# Reading a nanobody interface one mutation at a time

The target is a Cof subfamily hydrolase from Paenibacillus, in subfamily IIB of the haloacid dehalogenase superfamily.

Target sequence: MKYKLIALDVDGTLLNDDHSLSPENKKTVAEVTRQGARVVLCTGRNPKNAIPIMQEMGLTGYVLADNGAVTVRVEDQEVIHQYPMDGRGLDPYIEYCRHRDIHFDVNTAFELYVDNVAHLTKEAHFMYEHLQLVPASLPAWGEFREPIVKFTVFSSAEMMDEAEREWSTWIQSFNIQRSGEFFIDLMHPEASKGNALKQLAKQLGIRQQDVLSIGNYYNDISMLSFAGLGIAMDNSPVEVKAAADAITGTNNENGVSEALIKYCLS

Starting nanobody, numbered sequentially along the chain: QWQLVESGGGLVQAGGSLRLSCTASGFSISNLALGWYRQTAGNEREWVAFINSGLSTVYADSVKGRFTISRDNAKNTVYLQMNSLKPEDTAVYYCAAIDFYDHGPRHWGQGTPVTVSS

Computed backbone of the complex, before any changes:
Amino acid sequence: MKYKLIALDVDGTLLNDDHSLSPENKKTVAEVTRQGARVVLCTGRNPKNAIPIMQEMGLTGYVLADNGAVTVRVEDQEVIHQYPMDGRGLDPYIEYCRHRDIHFDVNTAFELYVDNVAHLTKEAHFMYEHLQLVPASLPAWGEFREPIVKFTVFSSAEMMDEAEREWSTWIQSFNIQRSGEFFIDLMHPEASKGNALKQLAKQLGIRQQDVLSIGNYYNDISMLSFAGLGIAMDNSPVEVKAAADAITGTNNENGVSEALIKYCLS
Amino acid sequence: QWQLVESGGGLVQAGGSLRLSCTASGFSISNLALGWYRQTAGNEREWVAFINSGLSTVYADSVKGRFTISRDNAKNTVYLQMNSLKPEDTAVYYCAAIDFYDHGPRHWGQGTPVTVSS
């Protein structure tokens, strides 16, 4: 097997738009694994939401979760690497949110914290229920047993536009991304899919040229550029395709299976 | 390609009822959360109701008890039954497929206008 480490994005890449894993993608992932490749997920999902996908594929190994902010071993859920945030550096952002009734959460590798669970809005409760996440109330910074890896805010598009504009004028201690119409994420400045993949490859003794990655969106560009072979899905923006070495089919047409057959099994 | 198409809007008297439909093509709704939003002139879209794949529902306070969201996965369709309509319910209503894993709502229908006259 030429490629020893294969990094797959999840949403828009490995999974169909209905969030299902196709039998064809599952079968082909199993085949490259049998031939000695390590398949890992590299995803915006948190570890609790990403690990079940590895389990559905019948795989052990690693998940590079939260856009590379945390790397977890699937077998025992050990944190292998993470990019910690200083919780005190979040105080201005938390104060901004409290004054404007903007919902926020603070994440460690495996725990989710909201300002106060007793005051959780119905919309936020529905979101966490849908994601199968159980929030706790935010503790004092000194009481955290694990490093903080992500801060997420969620509100109306207007409030997010305003926060994005305001926060862009502040001294930047974090990577701030408008992750959706209603969402902004803050992470460590070095957290990226590419940096996490580079760190994992180094820890496994795998050369960059022996890494293959497949992704479909702007947050994937770093891992596509890092890998010896970076492959963009056909459903990718033109800028993402331009950053890749090759293009495969869409996520709804088994594009992951197509790429693995072409570059790993033929 | 993903497409959501709303229907069922129109003009109705206060106190009346309408049923909106939103049919998906190019993808299955079976594992997705779906929602209805509405937009009045000069304002941002506001959330109205959500339904997840497990049939849990949530409603904005302004519509709770009057509106009911439902889904029919076999028809790839989500519905909004609107009862006891008020003039302040006048808006363009949009359905959306909601992805809480990464980007939130990114797939919107074209909208269906609802006008409630007094």

Every structure and every change in binding described here is a computational prediction, and none has been measured.

## Step 1: Asn52Val

Q: What happens when CDR2 trades a polar amide for a branched hydrocarbon?

A: With Asn52Val, the modelled interface deteriorates sharply. The binder's Asn52 rests against target Phe126, but the valine variant cannot be placed reliably, so there are no new contacts to compare. The amide's shape or polarity may matter. The starting sequence remains the working design.

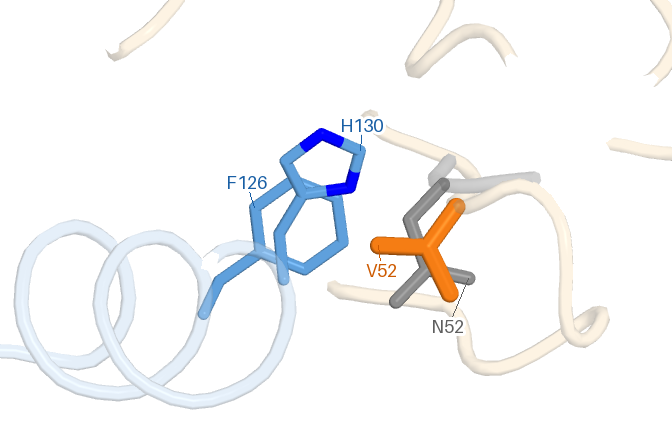
Asn52Val beside target Phe126 and His130, with the old side chain in gray, the new one in orange and target residues in blue. In every panel, a dashed line is a polar contact in that particular model; a bond that most other predictions lack is treated as absent in the text.

## Step 2: His103Gly

Q: Does CDR3 need a side chain at position 103?

A: His103Gly is predicted to be neutral and is not kept. Histidine only grazes target Ser179, Gly180 and Phe183, and glycine stays at the fringe of the same patch, so there is apparently little to lose. Elsewhere, binder Asn31 gives up its hydrogen bond to the backbone of target Asp18 without evident cost.

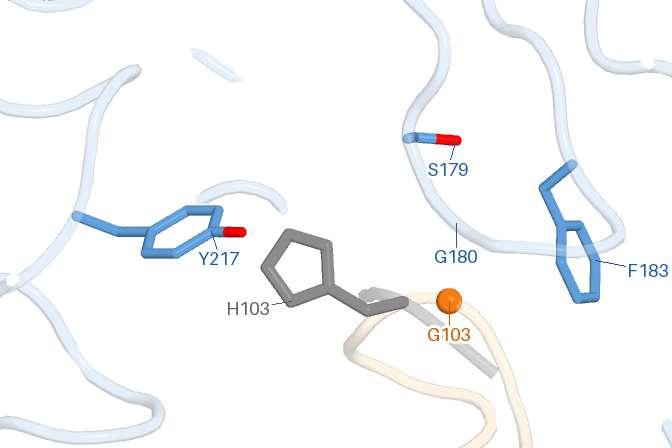
His103Gly with target Ser179, Gly180, Phe183 and Tyr217.

## Step 3: Ile51Met

Q: What does a longer, more flexible hydrophobic residue do at CDR2 position 51?

A: Ile51Met leaves predicted binding about the same. Both residues merely brush target Phe126, which suggests that this position contributes little directly. Binder His103 gains a hydrogen bond to target Ser179, with no clear benefit. The working design keeps isoleucine.

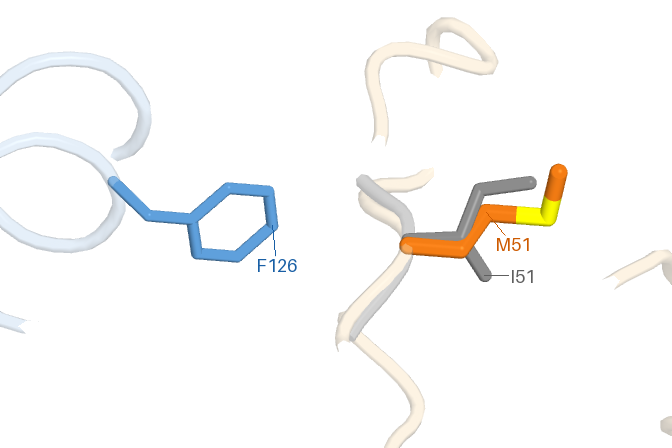
Ile51Met next to target Phe126.

## Step 4: Tyr101Leu

Q: Can leucine stand in for the tyrosine in CDR3?

A: The Tyr101Leu variant is predicted to bind worse. Tyrosine lies against target His19, Arg45, Asn49 and Leu131, and leucine keeps all of these except His19. A long aromatic side chain with a polar tip probably suits this largely polar site better than a shorter hydrocarbon. Tyr101 stays.

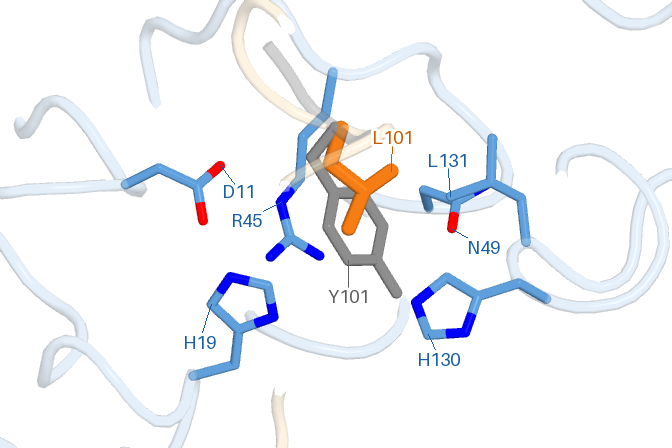
Tyr101Leu among target Asp11, His19, Arg45, Asn49, His130 and Leu131.

## Step 5: Ser28Thr

Q: Does an extra methyl group in CDR1 make a difference?

A: Ser28Thr is predicted to be neutral, and serine is retained. Both residues make only glancing contact with target Asp18. Threonine preserves the hydroxyl, and its methyl seems to find no useful surface to cover.

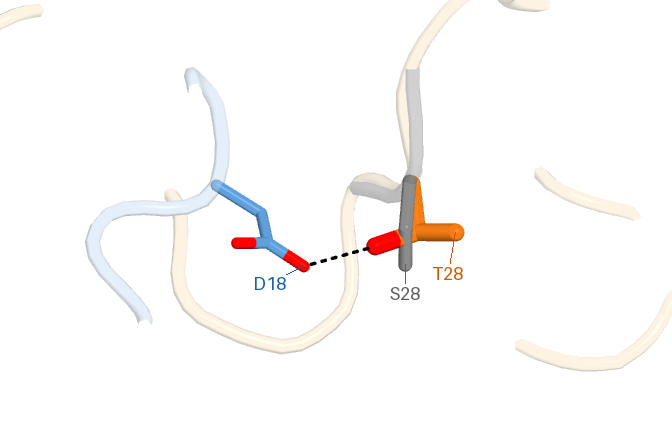
Ser28Thr near target Asp18.

## Step 6: Asn52Tyr

Q: Binder position 52 faces an aromatic ring, so how does tyrosine fare there?

A: Asn52Tyr is predicted to be deleterious, though less so than valine. Tyrosine maintains the contact with target Phe126 and adds a hydrogen bond to target Glu129. However, binder Asp102 now sits near target Asp11, bringing negative charges together. That repulsion, or the bulk of the ring, may outweigh the new bond. Asn52 remains.

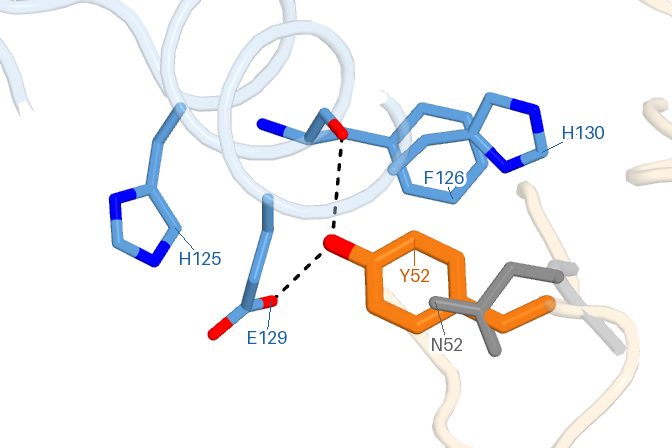
Asn52Tyr with target His125, Phe126, Glu129 and His130.

## Step 7: Ser28Lys

Q: What comes of placing a positive charge in CDR1, near target Asp18?

A: The modelled interface is essentially unchanged by Ser28Lys. Like serine, lysine only skims target Asp18, and no salt bridge forms, although binder Asn31 settles against that aspartate. A nearby opposite charge seems to count for little unless the side chains actually pair. The mutation is set aside.

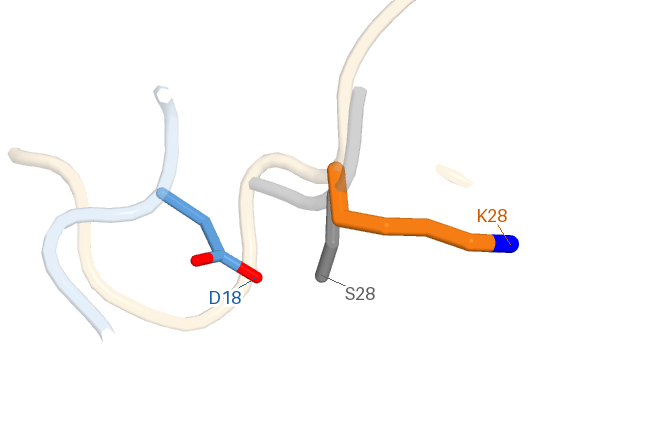
Ser28Lys alongside target Asp18.

## Step 8: Val58Ile

Q: What follows from lengthening a CDR2 valine by one carbon?

A: With Val58Ile, the modelled interface improves. Valine touches target Lys122 and Phe126, while isoleucine also reaches Glu123 on the same helix. Binder Asn52 gains hydrogen bonds to target Glu129 and the backbone of target Phe126.

Some contacts disappear, including the salt bridge from binder Asp61 to target Lys122, but a closer fit of CDR2 along the helix plausibly outweighs them. Ile58 enters the working design.

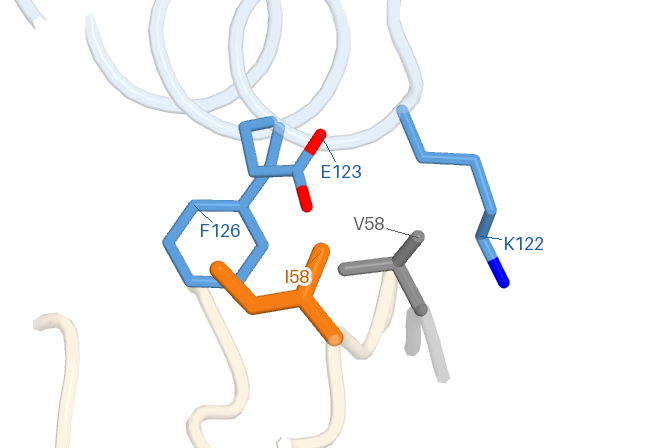
Val58Ile against target Lys122, Glu123 and Phe126.

## Step 9: Phe100Leu

Q: How does CDR3 respond when its phenylalanine becomes a smaller, aliphatic residue?

A: Phe100Leu is predicted to be beneficial. In the working design, phenylalanine contacts target Phe126, Met127, His130, Leu131 and Phe183. Leucine keeps only Phe126 and His130, so its own contacts do not explain the gain.

Elsewhere, binder Trp47 and Phe50 come to rest on target Phe182. The smaller side chain may let the nanobody seat itself better while keeping this position hydrophobic. Leu100 is carried forward with Ile58.

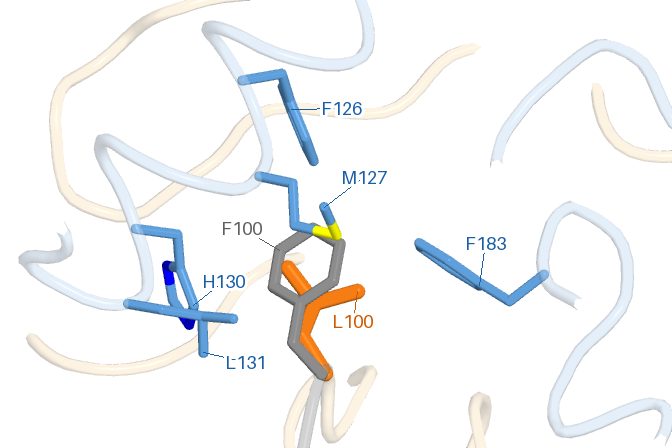
Phe100Leu amid target Phe126, Met127, His130, Leu131 and Phe183.

## Step 10: Tyr101Gln

Q: Binder Tyr101 has mostly polar neighbours, so would glutamine suit the site?

A: Predicted binding worsens with Tyr101Gln. Glutamine still touches target Leu131 but loses His19, Arg45 and Asn49. Since leucine also falls short, neither polarity nor hydrophobicity alone appears sufficient, and the reach and flat face of tyrosine probably matter. The working design keeps Tyr101.

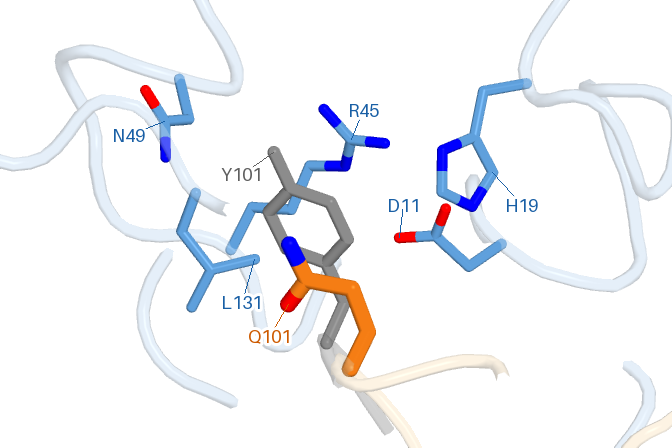
Tyr101Gln with target Asp11, His19, Arg45, Asn49 and Leu131.

## Step 11: Leu100Arg

Q: What does a long, positively charged side chain do at binder position 100?

A: Leu100Arg is predicted to be strongly deleterious. Arginine leaves leucine's partners, target Phe126 and His130, for Leu131 and Phe183. It forms a salt bridge with target Asp185 and a hydrogen bond to Thr152, but also approaches the target's positive Lys150.

The nanobody shifts on the target, and binder Ser53 loses its backbone hydrogen bond with target His130. The new polar contacts apparently cannot make up for a disturbed hold on the helix. Leucine stays.

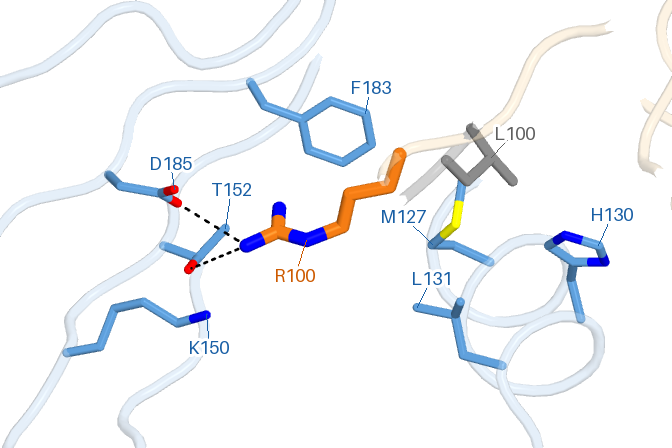
Leu100Arg among target His130, Leu131, Lys150, Thr152, Phe183 and Asp185.

## Step 12: Asn52Phe

Q: How does a ring without a hydroxyl behave at binder position 52?

A: The Asn52Phe variant is predicted to bind far worse and is dropped. In the working design, asparagine touches target Phe126 and His130 and hydrogen-bonds to Glu129 and the Phe126 backbone. Phenylalanine contacts target Phe126 and Met127, but its side chain cannot make those bonds. Binder Phe50 also loses target Phe126 and Phe182.

The nonpolar valine and phenylalanine both cost a great deal, and tyrosine costs less. Although the backgrounds differ, this suggests a site for a compact residue that can form hydrogen bonds.

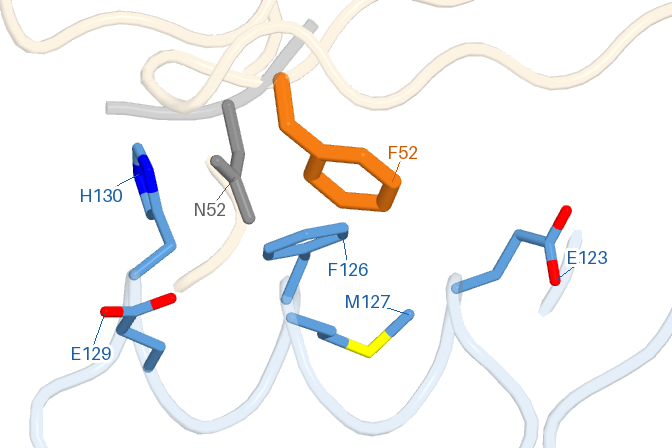
Asn52Phe beside target Glu123, Phe126, Met127, Glu129 and His130.

## Step 13: Asp102Arg

Q: What is the effect of reversing the charge at CDR3 position 102?

A: With Asp102Arg, the nanobody is predicted to bind better. The aspartate lies near another negative charge, target Asp9. Arginine instead rests against target Asp11 and forms a salt bridge with Asp17, probably replacing repulsion with attraction in this acidic region.

CDR1 may contribute too, since backbone hydrogen bonds appear between binder Ser28 and target Asp18, and between binder Asn31 and target His130. Arg102 joins Ile58 and Leu100 in the working design.

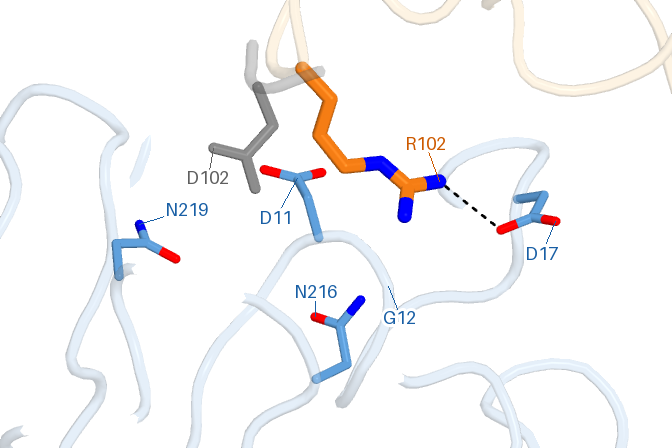
Asp102Arg with target Asp11, Gly12, Asp17, Asn216 and Asn219.

## Step 14: Arg102His

Q: Can histidine serve in the same acidic region?

A: The modelled interface deteriorates with Arg102His. Histidine preserves the contact with target Asp11 but loses the salt bridge to Asp17, likely because it is shorter and mostly uncharged at neutral pH. Binder Arg106 pairs with target Asp17 instead, yet this does not appear to compensate. Arg102 is retained.

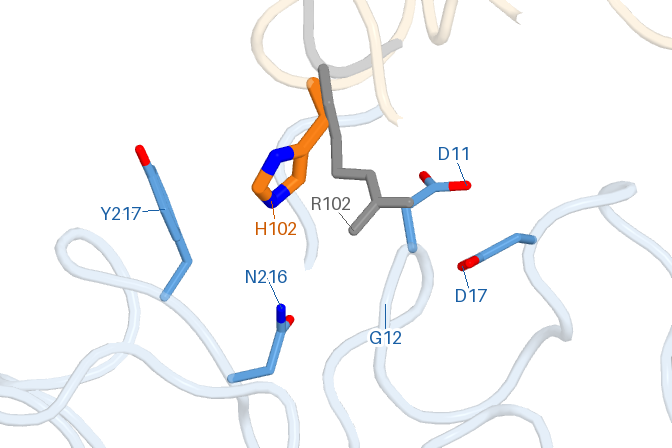
Arg102His near target Asp11, Gly12, Asp17, Asn216 and Tyr217.

## Step 15: Leu100Gln

Q: What about an uncharged polar residue of roughly leucine's size at binder position 100?

A: Leu100Gln makes predicted binding much worse. Leucine now nestles against target Phe126, Met127 and His130, whereas glutamine hardly reaches Asp11 and His130. Binder Asn31 and Ser53 also lose their hydrogen bonds with target His130. Together with the arginine result, this suggests that a hydrophobic residue here steadies the surrounding polar contacts. Leu100 remains.

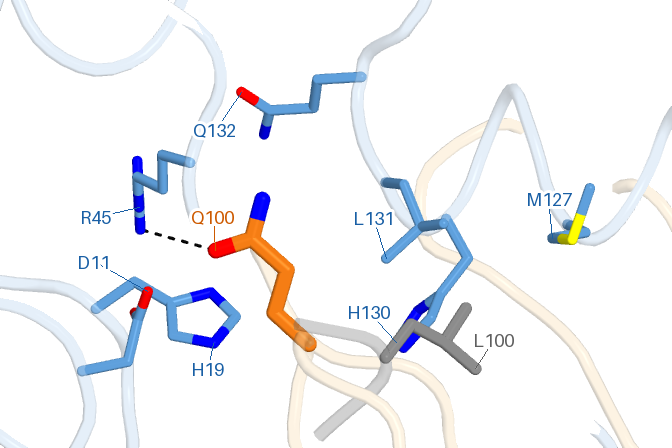
Leu100Gln with target Asp11, His19, Arg45, Met127, His130 and Leu131.

## Step 16: Asn31Pro

Q: How does CDR1 take to a proline, which restricts the backbone?

A: Asn31Pro is predicted to be neutral. The backbone hydrogen bond with target His130 gives way to contact between proline and target Asp18, in what looks like an even trade. The working design keeps Asn31.

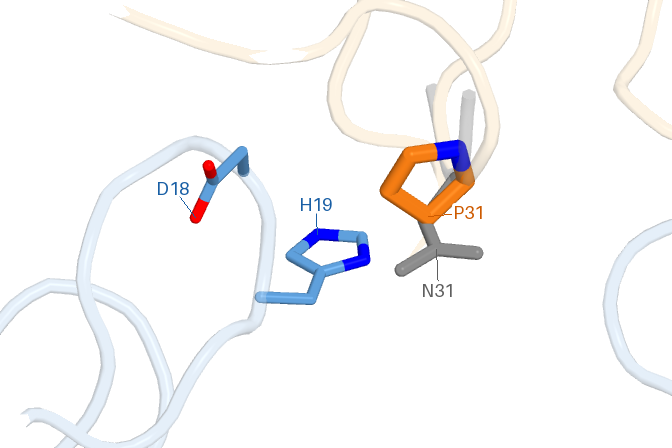
Asn31Pro next to target Asp18 and His19.

## What this target wants from a binder

The best design combines Val58Ile, Phe100Leu and Asp102Arg. It is predicted to bind far better than the starting nanobody, and its interface is modelled with confidence.

Final sequence: QWQLVESGGGLVQAGGSLRLSCTASGFSISNLALGWYRQTAGNEREWVAFINSGLSTIYADSVKGRFTISRDNAKNTVYLQMNSLKPEDTAVYYCAAIDLYRHGPRHWGQGTPVTVSS

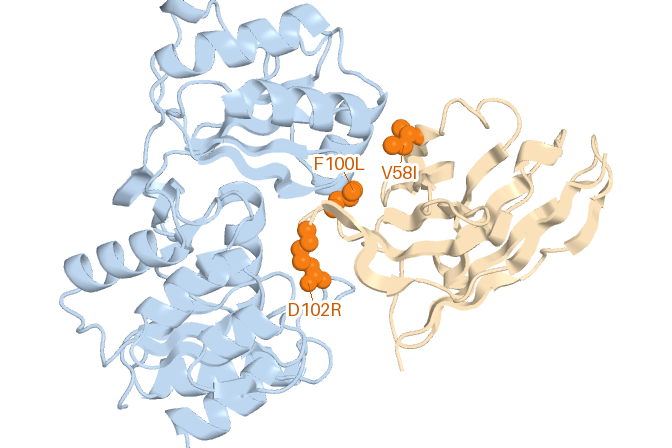
The whole final complex, with the target in pale blue, the binder in pale orange and the side chains changed by Val58Ile, Phe100Leu and Asp102Arg as orange spheres.

Along the target helix from Lys122 to Leu131, the predictions favor medium-sized hydrophobic side chains supported by hydrogen bonds. Binder Ile58 and Leu100 both contact target Phe126, while the compact, polar binder residues Asn52 and Ser53 bond to target Glu129 and His130, respectively.

Toward the target's loops, they favor tyrosine at binder position 101, spanning target His19, Arg45 and their neighbours, and a long, positive side chain at 102 to pair with target Asp17. Binder positions 28, 31, 51 and 103 tolerate the substitutions tried, although His103 engages target Ser179 and Phe183 more closely in the final model than in the design where it is replaced.

The predictions argue against nonpolar or bulky residues at binder position 52, polar or charged ones at 100, smaller nonaromatic ones at 101, and an acid or a short, weakly basic residue at 102. They also caution against judging a mutation by a single new hydrogen bond or salt bridge, because the fit of the neighbouring loops can change with it.